Side-chain changes in a minibinder against inorganic pyrophosphatase

The target, inorganic pyrophosphatase from Actinomycetes (possibly a single domain): MSESDQLDVVVESPRGSRNKYEFDEKRGVMRLDRRILGAVSFPADYGFVPGTVGEDGEPLDALVLLDEPTYPGIWVAARVIGVSWIGTRTGLEAKLLCVPVGDPVYEDVHDLNDLPRHVAREIGQFFGVYKQLDGGTTTTDEGQEGRQVAVRVLAEARARHRGS

The starting binder, 78 residues long: SREIAEAFFRLAYRLELFVFRRYLASGDDPELRRYLRELRRFFRRAERLLDEGAGDAEIRALFEELRAFAREVRRRYQ

Predicted structure:
Amino acid sequence: MSESDQLDVVVESPRGSRNKYEFDEKRGVMRLDRRILGAVSFPADYGFVPGTVGEDGEPLDALVLLDEPTYPGIWVAARVIGVSWIGTRTGLEAKLLCVPVGDPVYEDVHDLNDLPRHVAREIGQFFGVYKQLDGGTTTTDEGQEGRQVAVRVLAEARARHRGS
Amino acid sequence: SREIAEAFFRLAYRLELFVFRRYLASGDDPELRRYLRELRRFFRRAERLLDEGAGDAEIRALFEELRAFAREVRRRYQ
Repeated sequence: MSESDQLDVVVESPRGSRNKYEFDEKRGVMRLDRRILGAVSFPADYGFVPGTVGEDGEPLDALVLLDEPTYPGIWVAARVIGVSWIGTRTGLEAKLLCVPVGDPVYEDVHDLNDLPRHVAREIGQFFGVYKQLDGGTTTTDEGQEGRQVAVRVLAEARARHRGS
Repeated sequence: SREIAEAFFRLAYRLELFVFRRYLASGDDPELRRYLRELRRFFRRAERLLDEGAGDAEIRALFEELRAFAREVRRRYQ
């Protein structure tokens, strides 16, 4: 069913940004959080999925593959194609991998395996290092899975939101 | 040391994926949900030990507890 894999992604940090932006819930605006240290930038438009709650109590994170990057605060209608698993001190975190709905560039991309391997690899590598560059906690790339697992991850996080 | 902590986290992540995949396939198995909660307790304990600067012996003891838990989970859900 189309609803099971479709979601909105609120973009916080667009592809290519060396700045980390984040939504300030109290003020209802986007704020510049910080510059990402090192020669590292976001590999895809990155943000969160409204209407979800992950195991850590925060909305799920997502990346959206856009041919042209968008801007902080923009809502993108998307569909999930996979998930990256990131190891943290508090357990695994899911980062959903998405493509935009109704975009001819991505109309034939339905699963992670429809992407060039280097795209998926670069996303995993980015998450394995970028928090370490801030002098923060260690994270590790714990692999990726396709659409079927990602749809279930999304469904669980939606159910968790409804029960909150 | 760093190597023992790394071994702990590698096992813990693999076990979390093992349990999570089965939990998703089962629909709502309460035992698998309990195992996910117990894994989160292991992560919190490890985080506390690392934040406190615990030595190798304490981290190794926690790792042995995780290994015992992993054997129980695998025995039940082969």

The site on the target ran from a loop carrying Thr88, Arg89, Thr90 and Gly91, across strands bearing Trp85, Leu92, Glu142 and Glu145, to a helix presenting Val149, Arg152, Val153 and Glu156. The binder's first helix lay along this surface, while its second helix met the loop.

All structures and binding effects described here were computed, and confirming them would take experiments. In each round, a script made one change to the incumbent, meaning the best design so far.

Round 1. Calculations indicated that arginine in place of Leu17 strongly disfavored complex formation. This leucine, in the binder's first helix, had rested against the target's Trp85 and Leu92, whereas the arginine variant could not be placed reliably on the target. A charged group is costly to bury against hydrophobic side chains, which may explain the result. The starting design remained the incumbent.

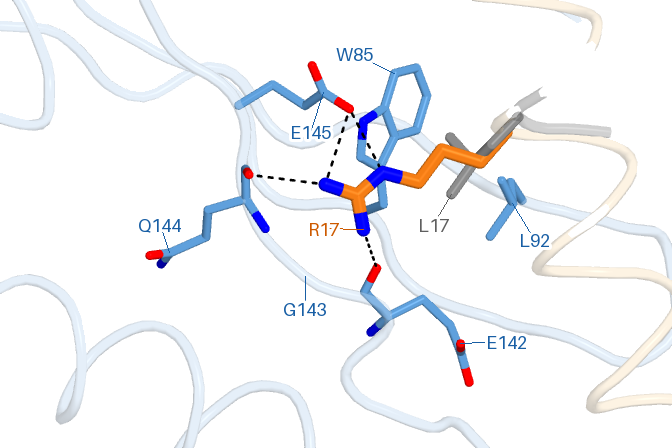
Arginine in place of Leu17 near the target's Trp85 and Leu92, with the old side chain gray, the new one orange and target residues blue. Dashes in these pictures mark polar contacts in a single prediction; the description keeps to bonds found in a majority of the models.

Round 2. Tyrosine in place of Phe9 seemed to help predicted binding. The phenylalanine, in the first helix, had lain against the target's Arg89. Tyrosine kept that contact and added a hydrogen bond to the Arg89 backbone, and the binder's Glu47 also gained a backbone hydrogen bond with Arg89. The added hydroxyl probably secured the loop without sacrificing ring packing. This variant became the incumbent.

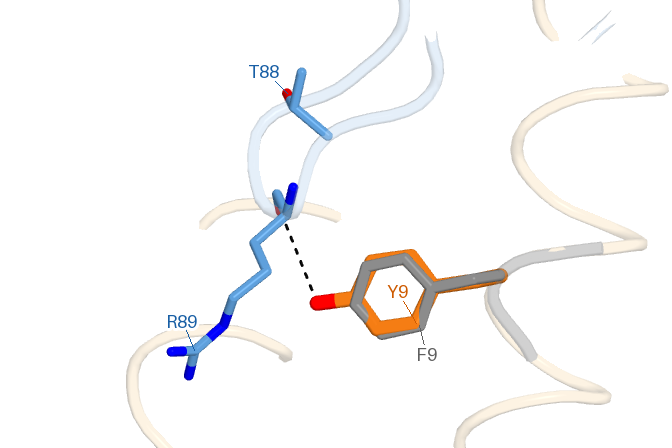
Tyrosine in place of Phe9, with the target's Thr88 and Arg89.

Round 3. With tyrosine in place of Glu47, the prediction was that binding would probably be compromised. In the second helix, glutamate's backbone hydrogen bond with the target's Arg89 gave way to simple packing. The binder's Leu50 also lost its contact with Arg89, and Asp51 its salt bridge, suggesting that the bulky ring disturbed its neighbors' hold on that arginine. Glu47 was kept.

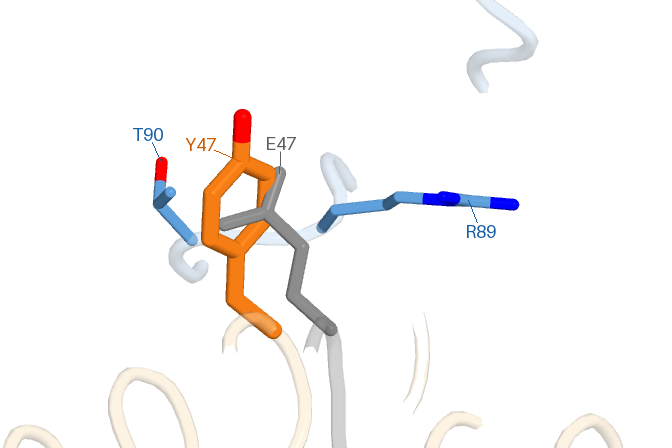
Tyrosine in place of Glu47, with the target's Arg89 and Thr90.

Round 4. Basically, glutamine in place of Glu16 pushed predicted binding neither up nor down. Either residue at this first-helix position touched the target's Leu92 and hydrogen-bonded to its backbone, so the charge appeared dispensable. Elsewhere, the binder's Arg40 traded hydrogen bonds to the target's Thr90 and Leu92 backbone for a salt bridge with its Glu55, and the binder's Glu47 lost its bond to the loop. The incumbent stayed.

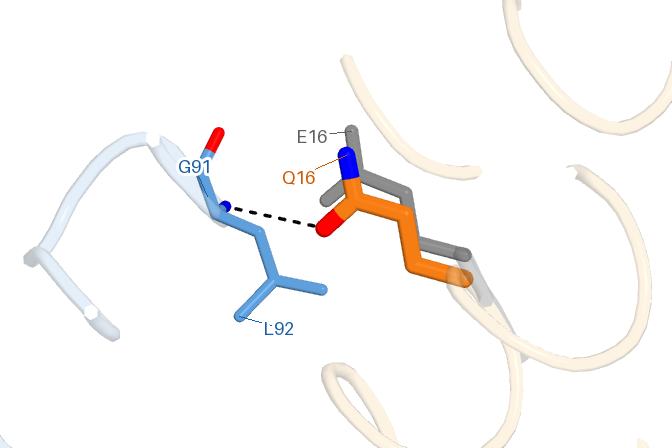
Glutamine in place of Glu16, with the target's Gly91 and Leu92.

Round 5. Arginine in place of Leu17, now in the design carrying Tyr9, was calculated to disfavor complex formation strongly. Like leucine, the arginine lay against the target's Trp85 and Leu92, and it added a hydrogen bond to the Glu142 backbone and a salt bridge with Glu145. Those gains did not account for the outcome. Presumably they could not repay the cost of stripping water from a charge beside a hydrophobic patch. Leu17 stayed.

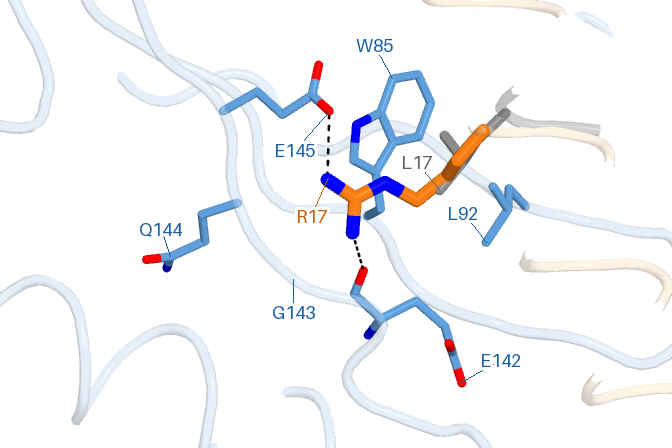
Arginine in place of Leu17, with the target's Trp85, Leu92, Glu142 and Glu145.

Round 6. Tryptophan in place of Leu24 appeared to hurt modelled binding. Near the end of the first helix, leucine had touched the target's Arg152 and shared a backbone hydrogen bond with it. Tryptophan preserved both and also reached the target's Glu156. No lost contact explained the decline, although the large, rigid ring may have fitted the target helix less comfortably. The change was dropped.

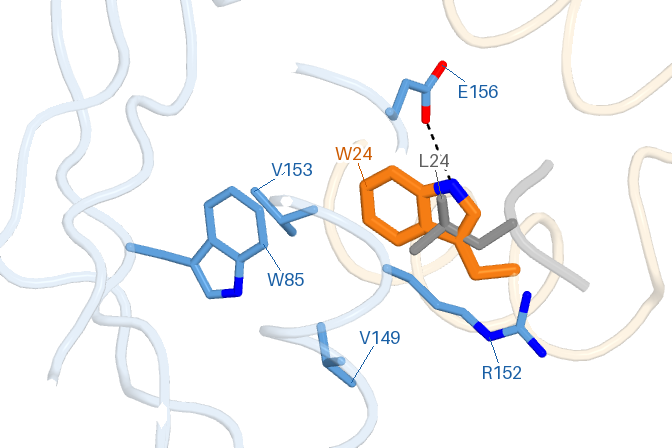
Tryptophan in place of Leu24, with the target's Arg152, Val153 and Glu156.

Round 7. If aspartate were put in place of Glu16, the models suggested, binding would probably suffer. Shorter by one carbon, aspartate still touched the target's Leu92 but no longer hydrogen-bonded to its backbone, and the binder's Tyr13 stopped packing against the target's Thr88. The binder's Arg40 switched partners too, but had done so harmlessly with glutamine, making lost reach the likelier cause. Glu16 was retained.

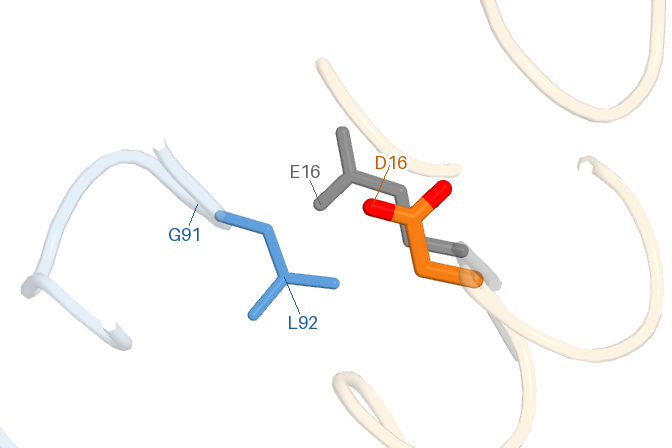
Aspartate in place of Glu16, with the target's Gly91 and Leu92.

Round 8. Asparagine in place of Arg21 pushed computed binding sharply downward. From the first helix, arginine had formed a salt bridge with the target's Glu145, whereas the short, neutral asparagine only grazed Glu145 and Val149. Backbone hydrogen bonds from the binder's Leu24 and Arg40 to the target's Arg152 and Leu92, respectively, also disappeared. The position seemed to need length, positive charge or both, and Arg21 stayed.

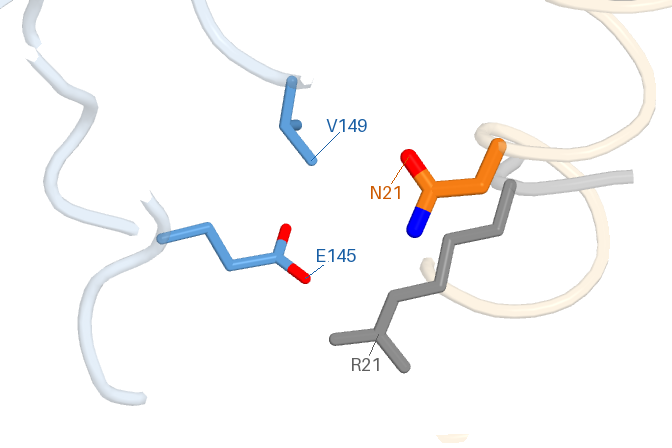
Asparagine in place of Arg21, with the target's Glu145 and Val149.

Round 9. According to the calculations, glutamine in place of Tyr13 heavily disfavored the complex. This first-helix tyrosine had nestled among the target's Gly87, Thr88, Gly91, Leu92 and Glu142, hydrogen-bonding to the Thr88 backbone. With glutamine, no dependable binding arrangement emerged. Glycines leave backbone exposed for a flat ring to cover, a job that a flexible amide probably could not do. The incumbent stood.

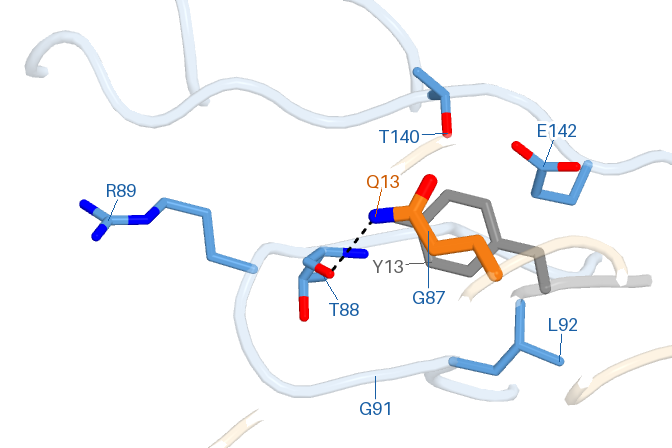
Glutamine in place of Tyr13, with the target's Gly87, Thr88, Gly91, Leu92 and Glu142.

Round 10. Isoleucine in place of Phe20 looked helpful to predicted binding. Phenylalanine, in the first helix, had contacted the target's Trp85 and Val153, while isoleucine kept only Trp85. The binder's Tyr23 newly met the target's Glu156, and the binder's Leu24 and Glu47 lost their backbone hydrogen bonds. These contacts did not clearly explain the gain, but a smaller hydrophobic side chain may have let the helix settle better. The design with Tyr9 and Ile20 became the incumbent.

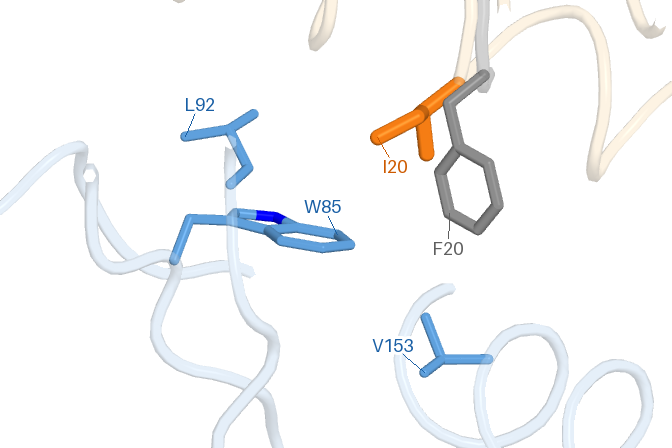
Isoleucine in place of Phe20, with the target's Trp85, Leu92 and Val153.

Round 11. With arginine in place of Leu24, binding was expected to be severely compromised. Leucine had sat against the target's Arg152 and Val153. The variant docked differently, its arginine forming salt bridges with the target's Asp67 and Asp103 and touching Val105. Repulsion from Arg152, together with lost hydrophobic contact, may have made the original placement unfavorable. Leu24 was kept.

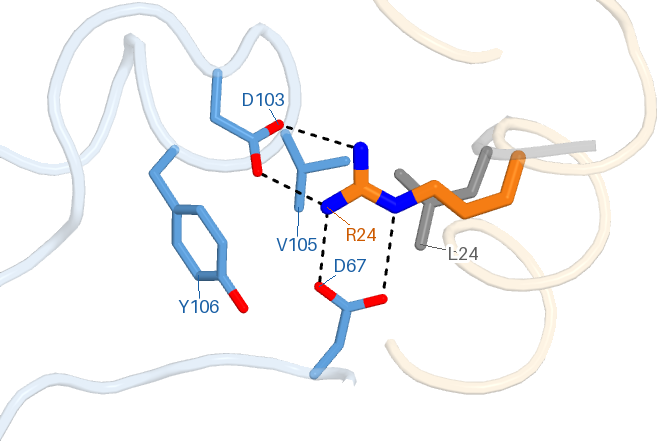
Arginine in place of Leu24, with the old binder laid onto the new pose near the target's Asp67, Asp103 and Val105.

Round 12. In the design carrying Tyr9 and Ile20, arginine in place of Leu17 drove predicted binding far downward. Arginine again kept leucine's contacts with the target's Trp85 and Leu92 and bonded to Glu145 and the Glu142 backbone, while the binder's Tyr23 lost touch with the target's Glu156. A large penalty in three backgrounds suggested that the position itself was ill suited to arginine. The incumbent was unchanged.

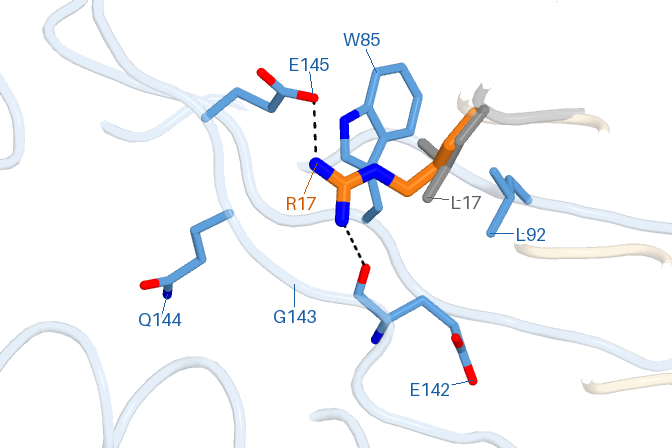
Arginine in place of Leu17, beside the target's Trp85, Leu92, Glu142 and Glu145.

Round 13. Calculations indicated that leucine in place of Phe43 greatly disfavored complex formation. Both side chains reached from the second helix to the target's Thr90 and Gly91, and the only loss was the contact between the binder's Tyr23 and the target's Glu156. That hardly explained so large an effect. Perhaps a broad ring covered the loop better than a branched chain could. Phe43 remained.

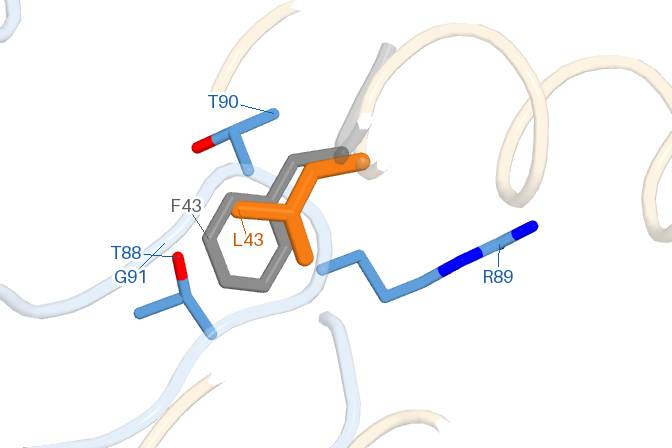
Leucine in place of Phe43, with the target's loop from Thr88 to Gly91.

Round 14. Alanine in place of Glu52 seemed not to matter for computed binding. Neither residue at this second-helix position made lasting contact with the target, which fitted the neutral result. The binder's Glu47 regained its backbone hydrogen bond with the target's Arg89, without evident benefit. The change was not carried forward.

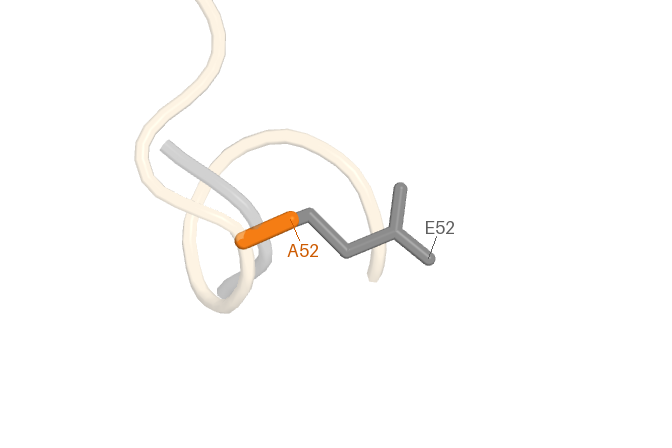
Alanine in place of Glu52, with no target residue near enough to draw.

Round 15. Were histidine put in place of Tyr9, binding would probably weaken, according to the prediction. Tyrosine had leaned on the target's Arg89 and hydrogen-bonded to its backbone, but histidine scarcely reached that residue. Histidine can form hydrogen bonds too, so its smaller size was the likelier problem. Tyr9 stayed.

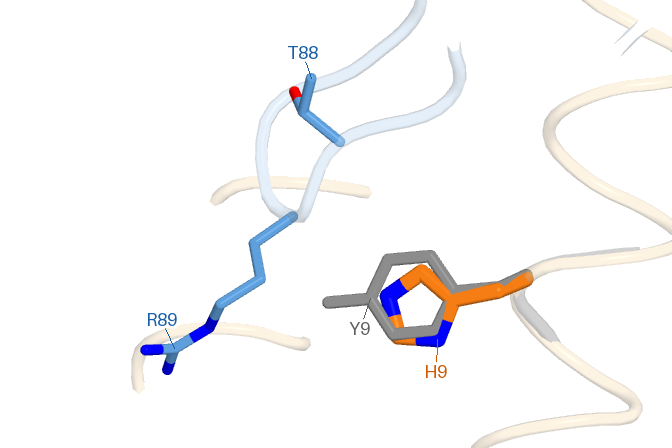
Histidine in place of Tyr9, with the target's Thr88 and Arg89.

Round 16. Basically, asparagine in place of Glu47 sent modelled binding steeply downward. Glutamate had rested against the target's Arg89 in the incumbent, and the variant gave no trustworthy placement from which to read contacts. Since tyrosine had also fared worse here, a flexible, negatively charged side chain probably suited the positive arginine. Glu47 was retained.

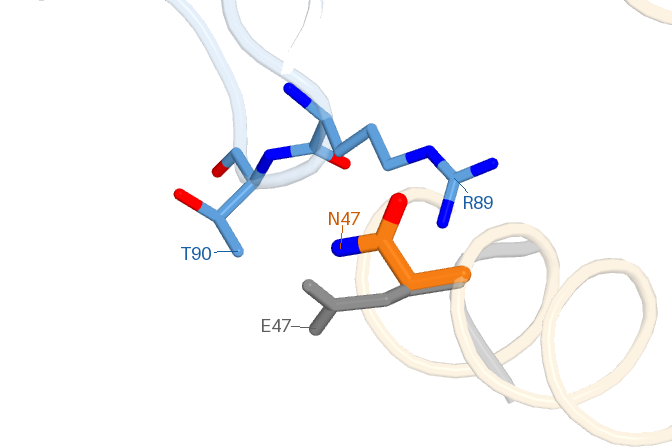
Asparagine in place of Glu47, laid onto the earlier design's pose beside the target's Arg89 and Thr90.

Round 17. Phenylalanine in place of Leu24 was calculated to disfavor complex formation. It kept leucine's contacts with the target's Arg152 and Val153, added Val149 and Glu156, and made a backbone hydrogen bond with Arg152. The binder's Glu47 regained its bond to the loop, but its Tyr23 lost contact with the target's Glu156. As with tryptophan, wider contact did not explain the decline, and aromatic bulk may have been a poor fit. The incumbent held.

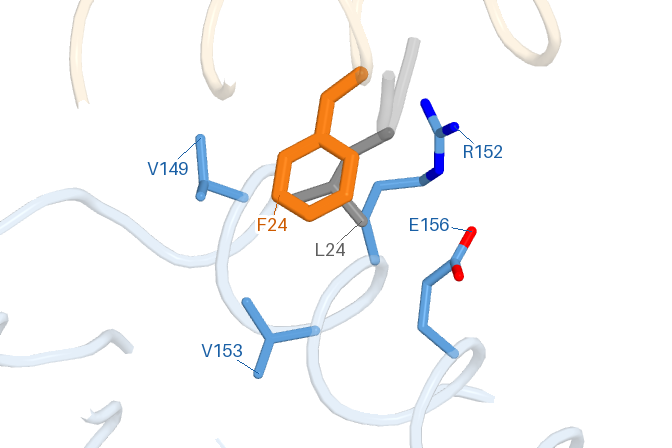
Phenylalanine in place of Leu24, with the target's Val149, Arg152, Val153 and Glu156.

The best design overall carried tyrosine in place of Phe9 and isoleucine in place of Phe20. It was predicted to bind far better than the starting design, and its interface was modelled with confidence.

Its sequence: SREIAEAFYRLAYRLELFVIRRYLASGDDPELRRYLRELRRFFRRAERLLDEGAGDAEIRALFEELRAFAREVRRRYQ

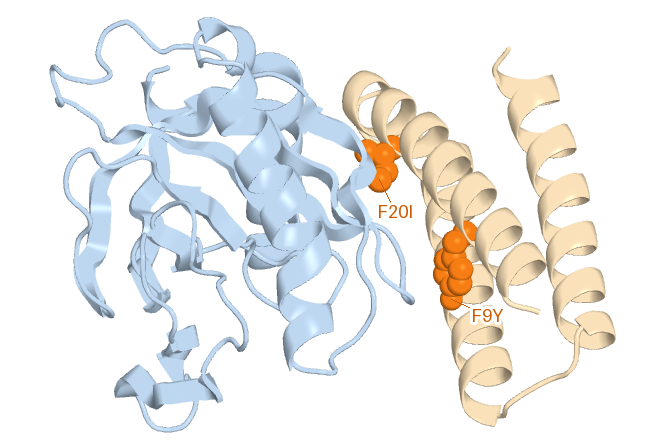
The whole final complex, with the target pale blue, the binder pale orange and the side chains that differ from the start as orange spheres.

Along the binder's first helix, the predictions favored tyrosines at 9 and 13, combining ring packing with hydrogen bonds to the target's loop backbone. They favored aliphatic side chains beyond these: Leu17 and Ile20 against the target's Trp85, and Leu24 against its Arg152 and Val153. Position 16 accepted glutamate or glutamine, both long enough to bond to the backbone of the target's Leu92, and position 21 preferred arginine opposite the target's Glu145. On the second helix, they favored phenylalanine at 43 over the target's Thr90 and Gly91, and glutamate at 47 beside its Arg89.

The predictions argued against arginine at binder positions 17 or 24, large rings at 20 or 24, shorter side chains at 9, 13, 16, 21 or 43, and removing the acid at 47. Extra contacts alone were a poor guide to predicted binding, which appeared to depend more on matching each side chain's size and polarity to the surface it faced.